A nanobody against a Perkinsus thiamine-binding protein domain-containing protein

Target sequence: MATAAAGAGRRGVLPTVLNLVARHTPAVRLIGVAPNYMRHFSTSEAKGPKPWGDAGNEWVLADVCIVPMGVGTSVSKYVSEVEKVLRGHPGVTTTLHGYGTNIEGQWSDVMAAVKAAHEVLHGMGCPRVSSSMRFGTRIDKHQTMQDKVDKVEKIIAAESAGSQGEK

Starting nanobody, numbered sequentially along the chain: QVQLVESGGGLVQAGGSLRLSCAASGIISSISSMGWYRQAPGKERELVAGIRLLDGTTYYADSVKGRFTISRDNAKNTVYLQMNSLKPEDTAVYYCAAQVYGINTKRYWGQGTQVTVSS

Here is the predicted structure of the unmutated complex.
Amino acid sequence: MATAAAGAGRRGVLPTVLNLVARHTPAVRLIGVAPNYMRHFSTSEAKGPKPWGDAGNEWVLADVCIVPMGVGTSVSKYVSEVEKVLRGHPGVTTTLHGYGTNIEGQWSDVMAAVKAAHEVLHGMGCPRVSSSMRFGTRIDKHQTMQDKVDKVEKIIAAESAGSQGEK
Amino acid sequence: QVQLVESGGGLVQAGGSLRLSCAASGIISSISSMGWYRQAPGKERELVAGIRLLDGTTYYADSVKGRFTISRDNAKNTVYLQMNSLKPEDTAVYYCAAQVYGINTKRYWGQGTQVTVSS
């Protein structure tokens, strides 16, 4: 009887970014992740819904890929300048990965950070900049990027420990 | 590794001014930005003003633009928030924050200082 693992499931429920019907989004997990780094002052209660805009809630989890165009073969310098701007942008936190940068914060801060990245590239002489961005918002609870990773890892660990009910 | 100490909060009447200060100490060579956040009861903590240390670029929330000014003293590793034309809506705990360079951004917080604007 595999009852313990079955209860840990989650629902990937957000069908489109523009759809107002919000659902849980599946999360990809990093291994062995420590507790939140939002620090002791932002100990977010995993309590009930926080309607959009209510109490100032406009939290965004996003992934962004910012591409300089028309700059020849020396792309890595432009990419490093973008990353420095994102890492130094007040109000957001970032995680560099192999296909882009995860970024999270309030809506206005996230969008300002992406804008600042475009500005630095144009200031370096890039005539065109193209960005791909996937982002999500939710009002049923507060969840950080790290929380998404932790949740998946916890489910995987629990399934390994109680696997298939070998009994 | 980064300690932040705020000062300058208090009670002030609407239309008044306050100046907050935040001194950074510890391992400060990797700080990438500093700023001020505020959190009113029942609301999310929000960025009020920030400075990117790479080039000194400043950022302000729309609600404080033109009234608040962030500045820094590099010699003392201190940032200031000059708050003018204060409104009751500015009442909150104000937190100094510093972000540190890295693959994962880390943010350090001060203890917070209360600002109360009475009408």

All structures and binding outcomes here were computed, and none was measured experimentally.

The first variant combined R52T, Y59F, Y101H and I103L. The binder's Arg52 had rested against target Val85 and Gly88, Tyr59 against His89 and Pro90, Tyr101 against Arg87, and Ile103 against Leu96. This binder was predicted to greatly underperform the starting design. It could not be placed reliably, so no single change could be blamed.

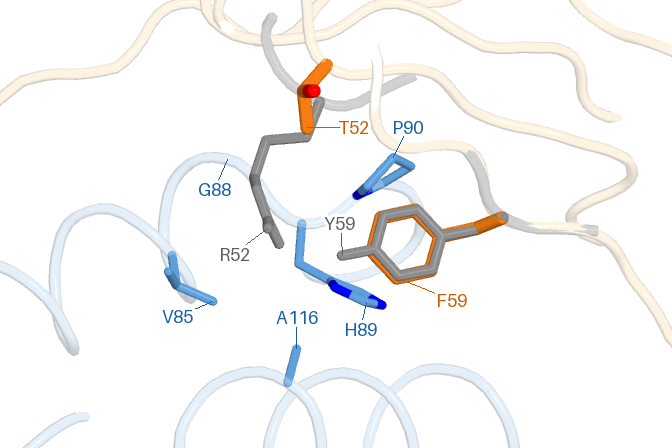
Y59F and R52T overlaid on the earlier pose near target Val85 and Gly88 to Pro90, with old side chains gray, new ones orange and target residues blue. Here and below, any dashes link polar atoms that lie close in one sampled model; the text goes by what most predictions agree on, which may be fewer bonds.

I51V and R52H altered two CDR2 neighbors: Ile51, which grazed target Pro90, and Arg52. With these changes, predicted affinity fell sharply. No dependable pose emerged; histidine may have lacked arginine's reach toward target Val85.

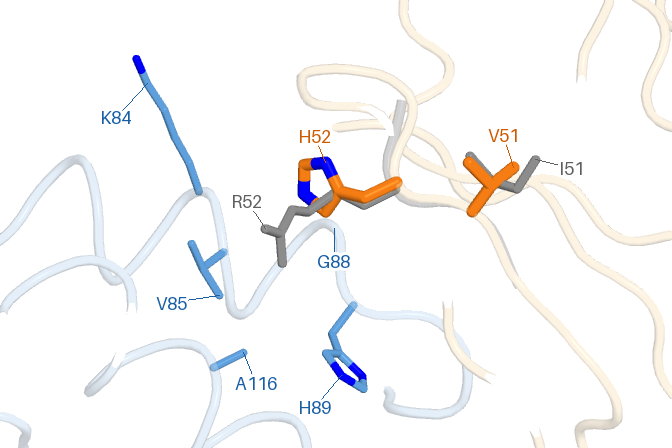
R52H and I51V near target Val85 and Gly88.

S32T, R52A, Y59W and N104V spanned all three CDRs. Besides Arg52 and Tyr59, they replaced Ser32, hydrogen-bonded to the backbone of target Arg87, and Asn104, bonded to Thr95. Once they were introduced, the modelled interaction weakened greatly. The placement was again uncertain, and losing Arg52 was the common thread.

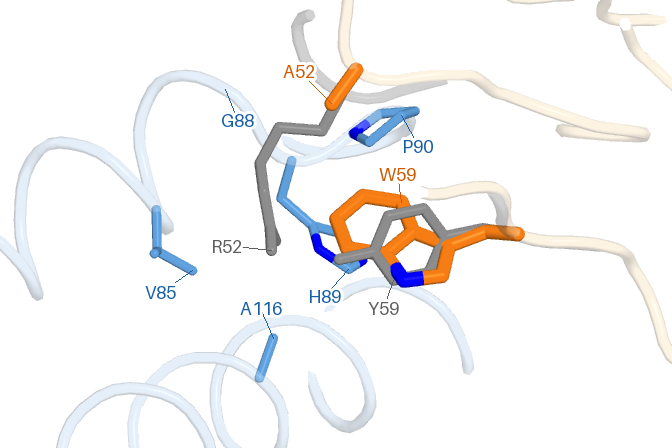
Y59W and R52A overlaid on the earlier pose near target Gly88 to Pro90.

Q99N shortened a CDR3 side chain that hydrogen-bonded to the backbone of target Arg87, His89 and Gly91. This variant's predicted binding fell below the starting design's. The binder shifted, and Asn99 reached His89 and Val92 but not Arg87, suggesting it was too short to span the site.

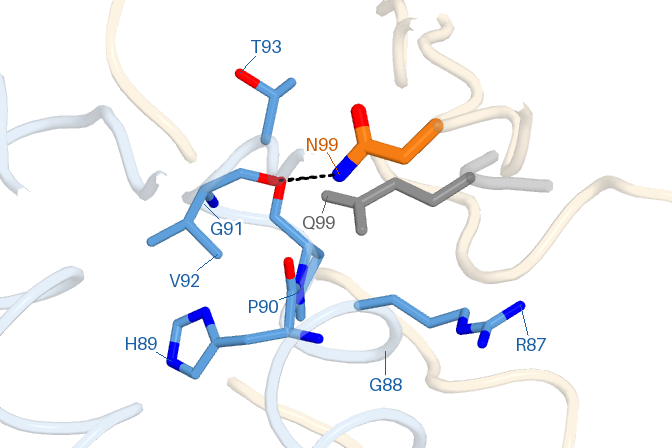
Q99N near target Arg87 to Thr93.

Q99K, G102E, N104Q and K106R all lay in CDR3. Gln99 and Asn104 had the contacts above, Gly102 bonded through its backbone to target Arg87, and Lys106 had no consistent partner. The binder was expected to bind more avidly than the starting design, and became the best design so far. In a shifted pose, Lys99 bonded to the backbone of target Arg87, His89 and Val92, and Gln104 to Arg87 and Thr94. Glu102 and Arg106 made no lasting contact, and the binder's backbone bonds from Ile103 and Thr105 to target Leu96 and Thr94 were lost. Lysine's long, charged arm plausibly suited the carbonyls at this helix end, though it was not tested alone.

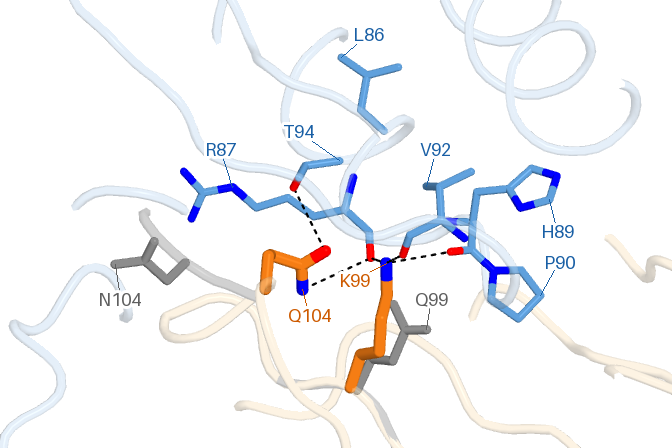
Q99K and N104Q near target Arg87, His89, Val92 and Thr94, with the old binder overlaid on the new pose.

L54I and R107I replaced CDR2 Leu54, which brushed target Lys84, and CDR3 Arg107, which hydrogen-bonded to Pro90, Val92 and Thr93. This binder was predicted to outperform the best design so far, and both changes were kept. Ile54 packed against target Lys84 and Ile107 against Thr93, so either may have helped through nonpolar contact. The pose moved, restoring the backbone pairing with target Thr94 and Leu96.

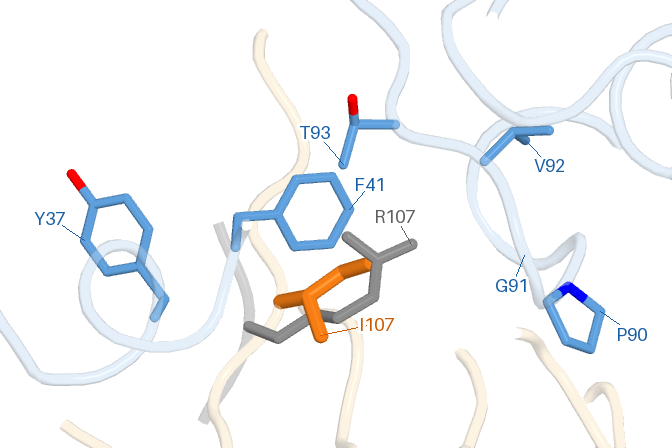
R107I near target Pro90 to Thr93.

I103P replaced the CDR3 residue that lay against target Leu96 and paired with its backbone. With this change, predicted affinity dropped steeply. No reliable pose was found. Proline's rigid ring and missing amide hydrogen probably suited this strand-like stretch poorly.

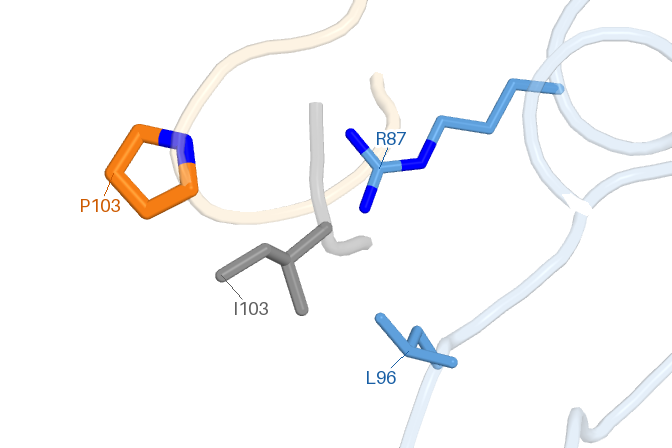
I103P overlaid on the earlier pose near target Arg87 and Leu96.

G50A added a methyl group in CDR2, where Gly50 just reached target Pro90. Once it was introduced, the modelled interaction became much weaker. The binder had no trustworthy placement, perhaps because Pro90 needed the space that glycine left open.

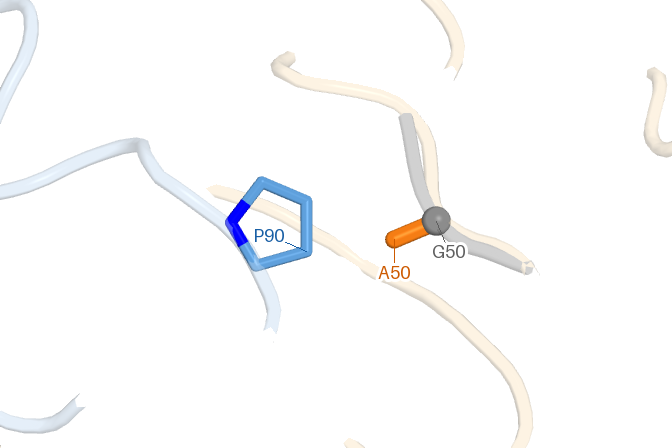
G50A overlaid on the earlier pose near target Pro90.

S33G, I103P, Q104N and R106K came together. CDR1 Ser33 had packed against target Gly88 and Pro90, Ile103 against Leu96, and Arg106 against the target's Tyr37, while Gln104 now touched Thr95 and bonded to Gln146. The variant's predicted binding fell far short of the best design so far. Gly33 only skimmed target Gly88, Asn104 bonded to Thr95 instead of Gln146, and Lys106 lost contact. Pro103 kept a backbone bond to target Leu96 but not the packing, so proline's cost may have gone beyond hydrogen bonding.

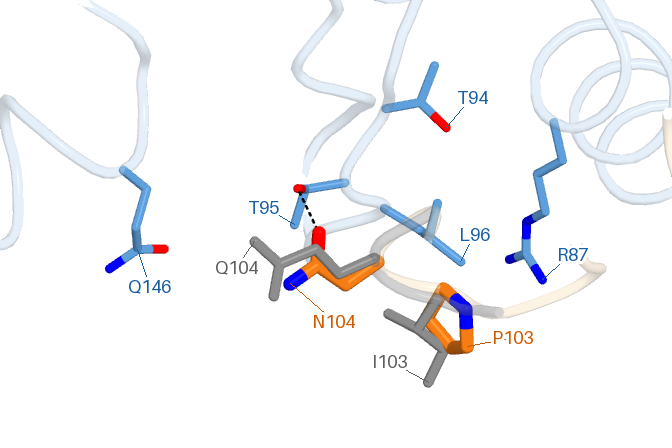
I103P and Q104N near target Thr94 to Leu96 and Gln146.

S33A, Y101R, T105N and Y108L replaced Ser33 and three CDR3 residues. Tyr101 had lain against target Lys84 and Arg87, Thr105 had bonded to Thr94 through both backbone and side chain, and Tyr108 had touched the target's Tyr37. The binder was expected to bind far less avidly than the best design so far. Its pose was unresolved; an arginine beside two positive target residues was one possible cause.

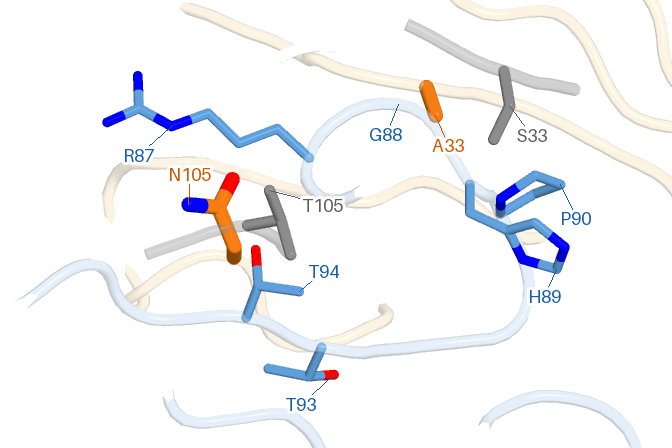
T105N and S33A near target Gly88, Pro90 and Thr94.

V100K changed a CDR3 residue with no regular target contact. This binder was predicted to outperform the best design so far, and took its place. Lys100 only brushed target Arg87, and a shift in pose removed framework contacts with target His40, Gly56 and Asn57. The contacts did not explain the gain.

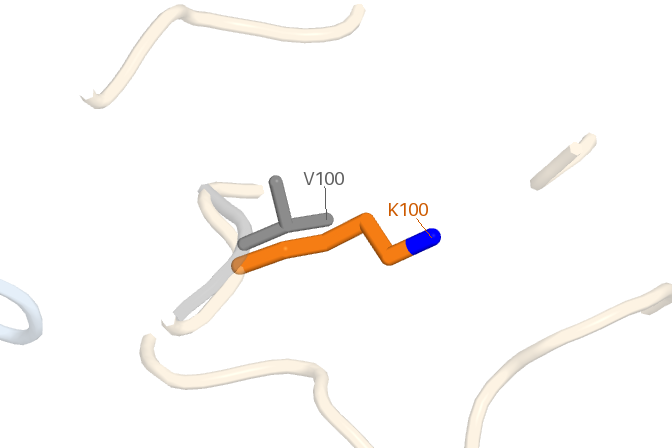
V100K, with the old binder overlaid on the new pose and no target residue close enough to draw.

R52H, Y101N, I103K and Q104N replaced residues that touched target Val85 and Gly88, Lys84 and Arg87, Leu96, and Thr95 and Gln146, respectively. With these changes, predicted affinity decreased greatly. His52 kept only target Gly88, Asn101 bonded to Arg87 without tyrosine's packing, and Asn104 missed Gln146, although Lys103 still paired with Leu96. The binder's Ile54 also left target Lys84, so thinner coverage of the helix may have mattered.

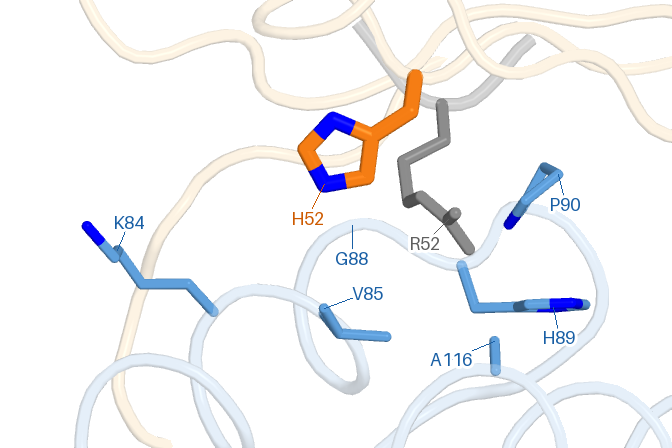
R52H near target Lys84, Val85 and Gly88.

Y59L and I107Q replaced Tyr59, against target His89 and Pro90, and Ile107, against Thr93. Once they were introduced, the modelled interaction stayed about as strong, and they were not carried forward. Leu59 covered the same target residues, while Gln107 lightly touched Gly91 to Thr93 in a shifted pose. Both positions seemed tolerant, unless the effects cancelled.

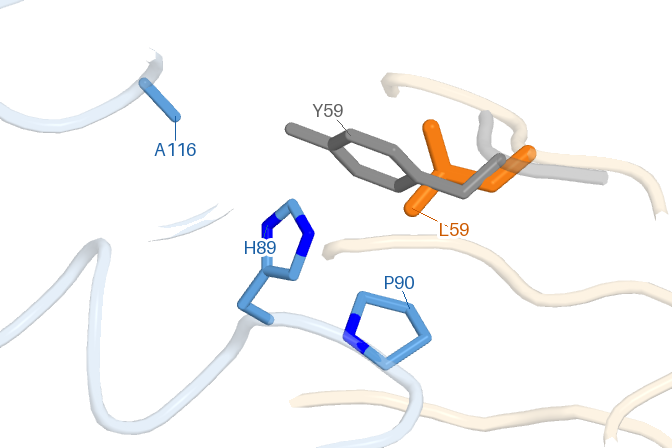
Y59L near target His89 and Pro90.

K99Q, E102S, Q104N and I107R restored three starting residues and replaced Glu102, whose backbone now bonded to target Arg87. Lys99, Gln104 and Ile107 had the contacts described earlier. The variant's predicted binding lagged far behind the best design so far. Ser102 kept the backbone bond, but Gln99 traded target Val92 for Gly91, Asn104 lost Gln146, and Arg107 bonded to Val92 and Thr93. Undoing earlier gains was the likeliest reason.

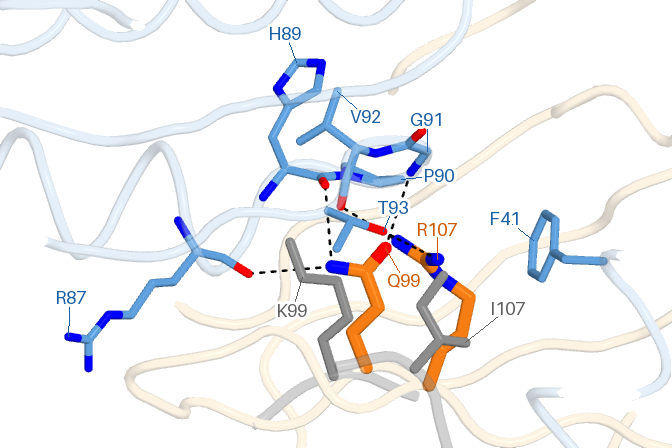
K99Q and I107R near target Phe41, Arg87 and His89 to Thr93.

R52V and E102R replaced Arg52, against target Val85 and Gly88, and Glu102, bonded to Arg87. The binder was expected to bind much less avidly than the best design so far. Val52 hardly reached target Gly88, and the binder's Ile54 lost Lys84. Arg102 kept the backbone bond, so lost helix packing or a positive charge near target Arg87 could have been responsible.

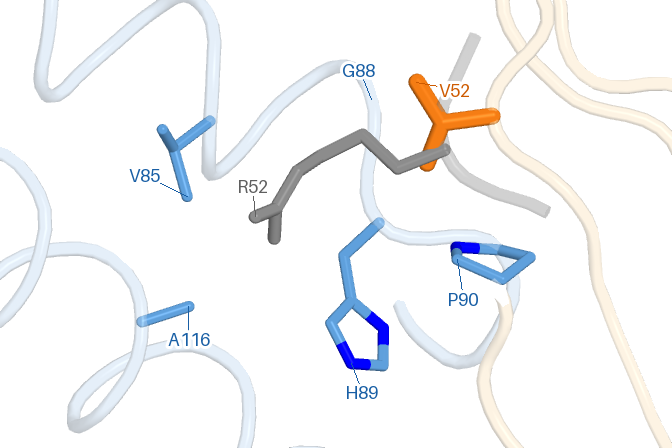
R52V near target Val85 and Gly88.

I51D, Y101R, I103F and T105S replaced Ile51, at the edge of target Pro90, Tyr101, against Lys84 and Arg87, and the two residues paired with Leu96 and Thr94. This binder was predicted to underperform the best design so far by a wide margin. The backbone pairing survived, but Ser105 lost threonine's other bonds to target Thr94, and Arg101 lost tyrosine's packing. Asp51 may also have unsettled the nanobody, since this position usually faces its core.

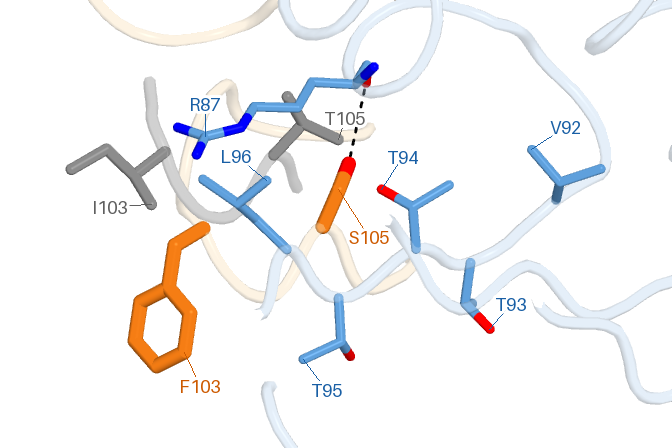
T105S and I103F near target Arg87 and Thr94 to Leu96.

R106A trimmed a CDR3 side chain that by then only grazed target Thr93. With this change, predicted affinity fell sharply. Ala106 brushed target Pro35, Tyr37 and Thr93, and the pose shifted, breaking the backbone bonds from the binder's Glu102 and Ile103 to target Arg87 and Leu96. Arg106 may have supported the loop's shape.

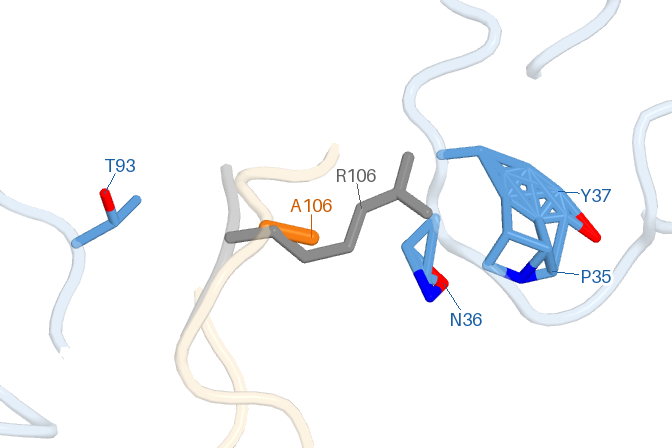
R106A near target Pro35, Tyr37 and Thr93, with the old binder overlaid on the new pose.

G50D, K99Y, I103V and Q104I replaced Gly50, beside target Pro90, Lys99, bonded to the helix end, and the residues meeting Leu96 and Thr95. Once they were introduced, the modelled interaction weakened greatly. No credible pose remained; crowding at position 50 and the loss of lysine's bonds were both plausible causes.

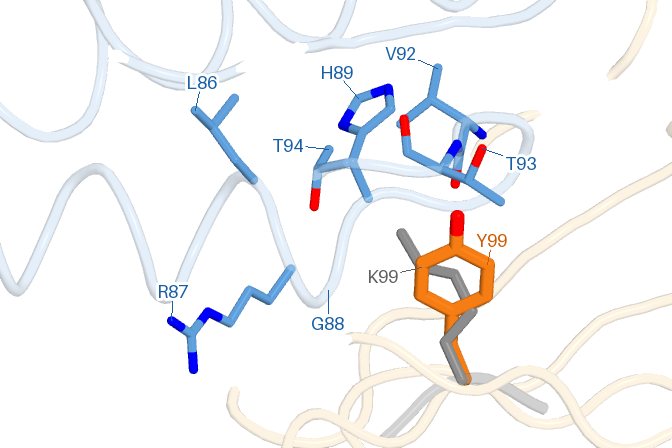
K99Y overlaid on the earlier pose near target Arg87, His89 and Val92.

The best design overall was the V100K variant, which also carried L54I, Q99K, G102E, N104Q, K106R and R107I. It had a confidently modelled interface and was predicted to bind far better than the starting nanobody.

Final sequence: QVQLVESGGGLVQAGGSLRLSCAASGIISSISSMGWYRQAPGKERELVAGIRLIDGTTYYADSVKGRFTISRDNAKNTVYLQMNSLKPEDTAVYYCAAKKYEIQTRIYWGQGTQVTVSS

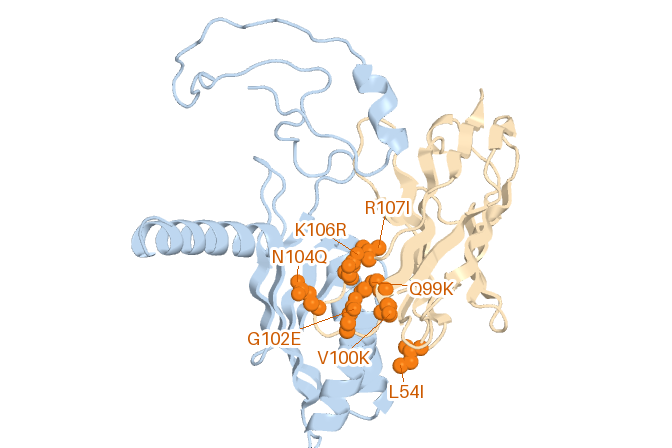
The final complex, with the target pale blue, the binder pale orange and side chains that differ from the start as orange spheres.

The predictions favored a binder that covered the target's helix end and loop, from Lys84 to Val92, and paired CDR3 with the strand at Thr94 and Leu96. In CDR3 they favored a long hydrogen-bond donor at 99, best of all lysine, with Tyr101 against the helix and Ile103, Gln104 and Thr105 along the strand. Lys100 and Arg106 mattered despite little direct contact. In CDR2 they favored glycine at 50, the long Arg52 over target Val85 and Gly88, and nonpolar packing at 54 and 59, while 107 accepted isoleucine or glutamine.

The clearest changes to avoid, each tested alone, were alanine at 50 or 106, proline at 103 and asparagine at 99. Every variant that replaced Arg52 or Tyr101, or shortened Gln104, was also predicted to bind much worse, though always alongside other changes.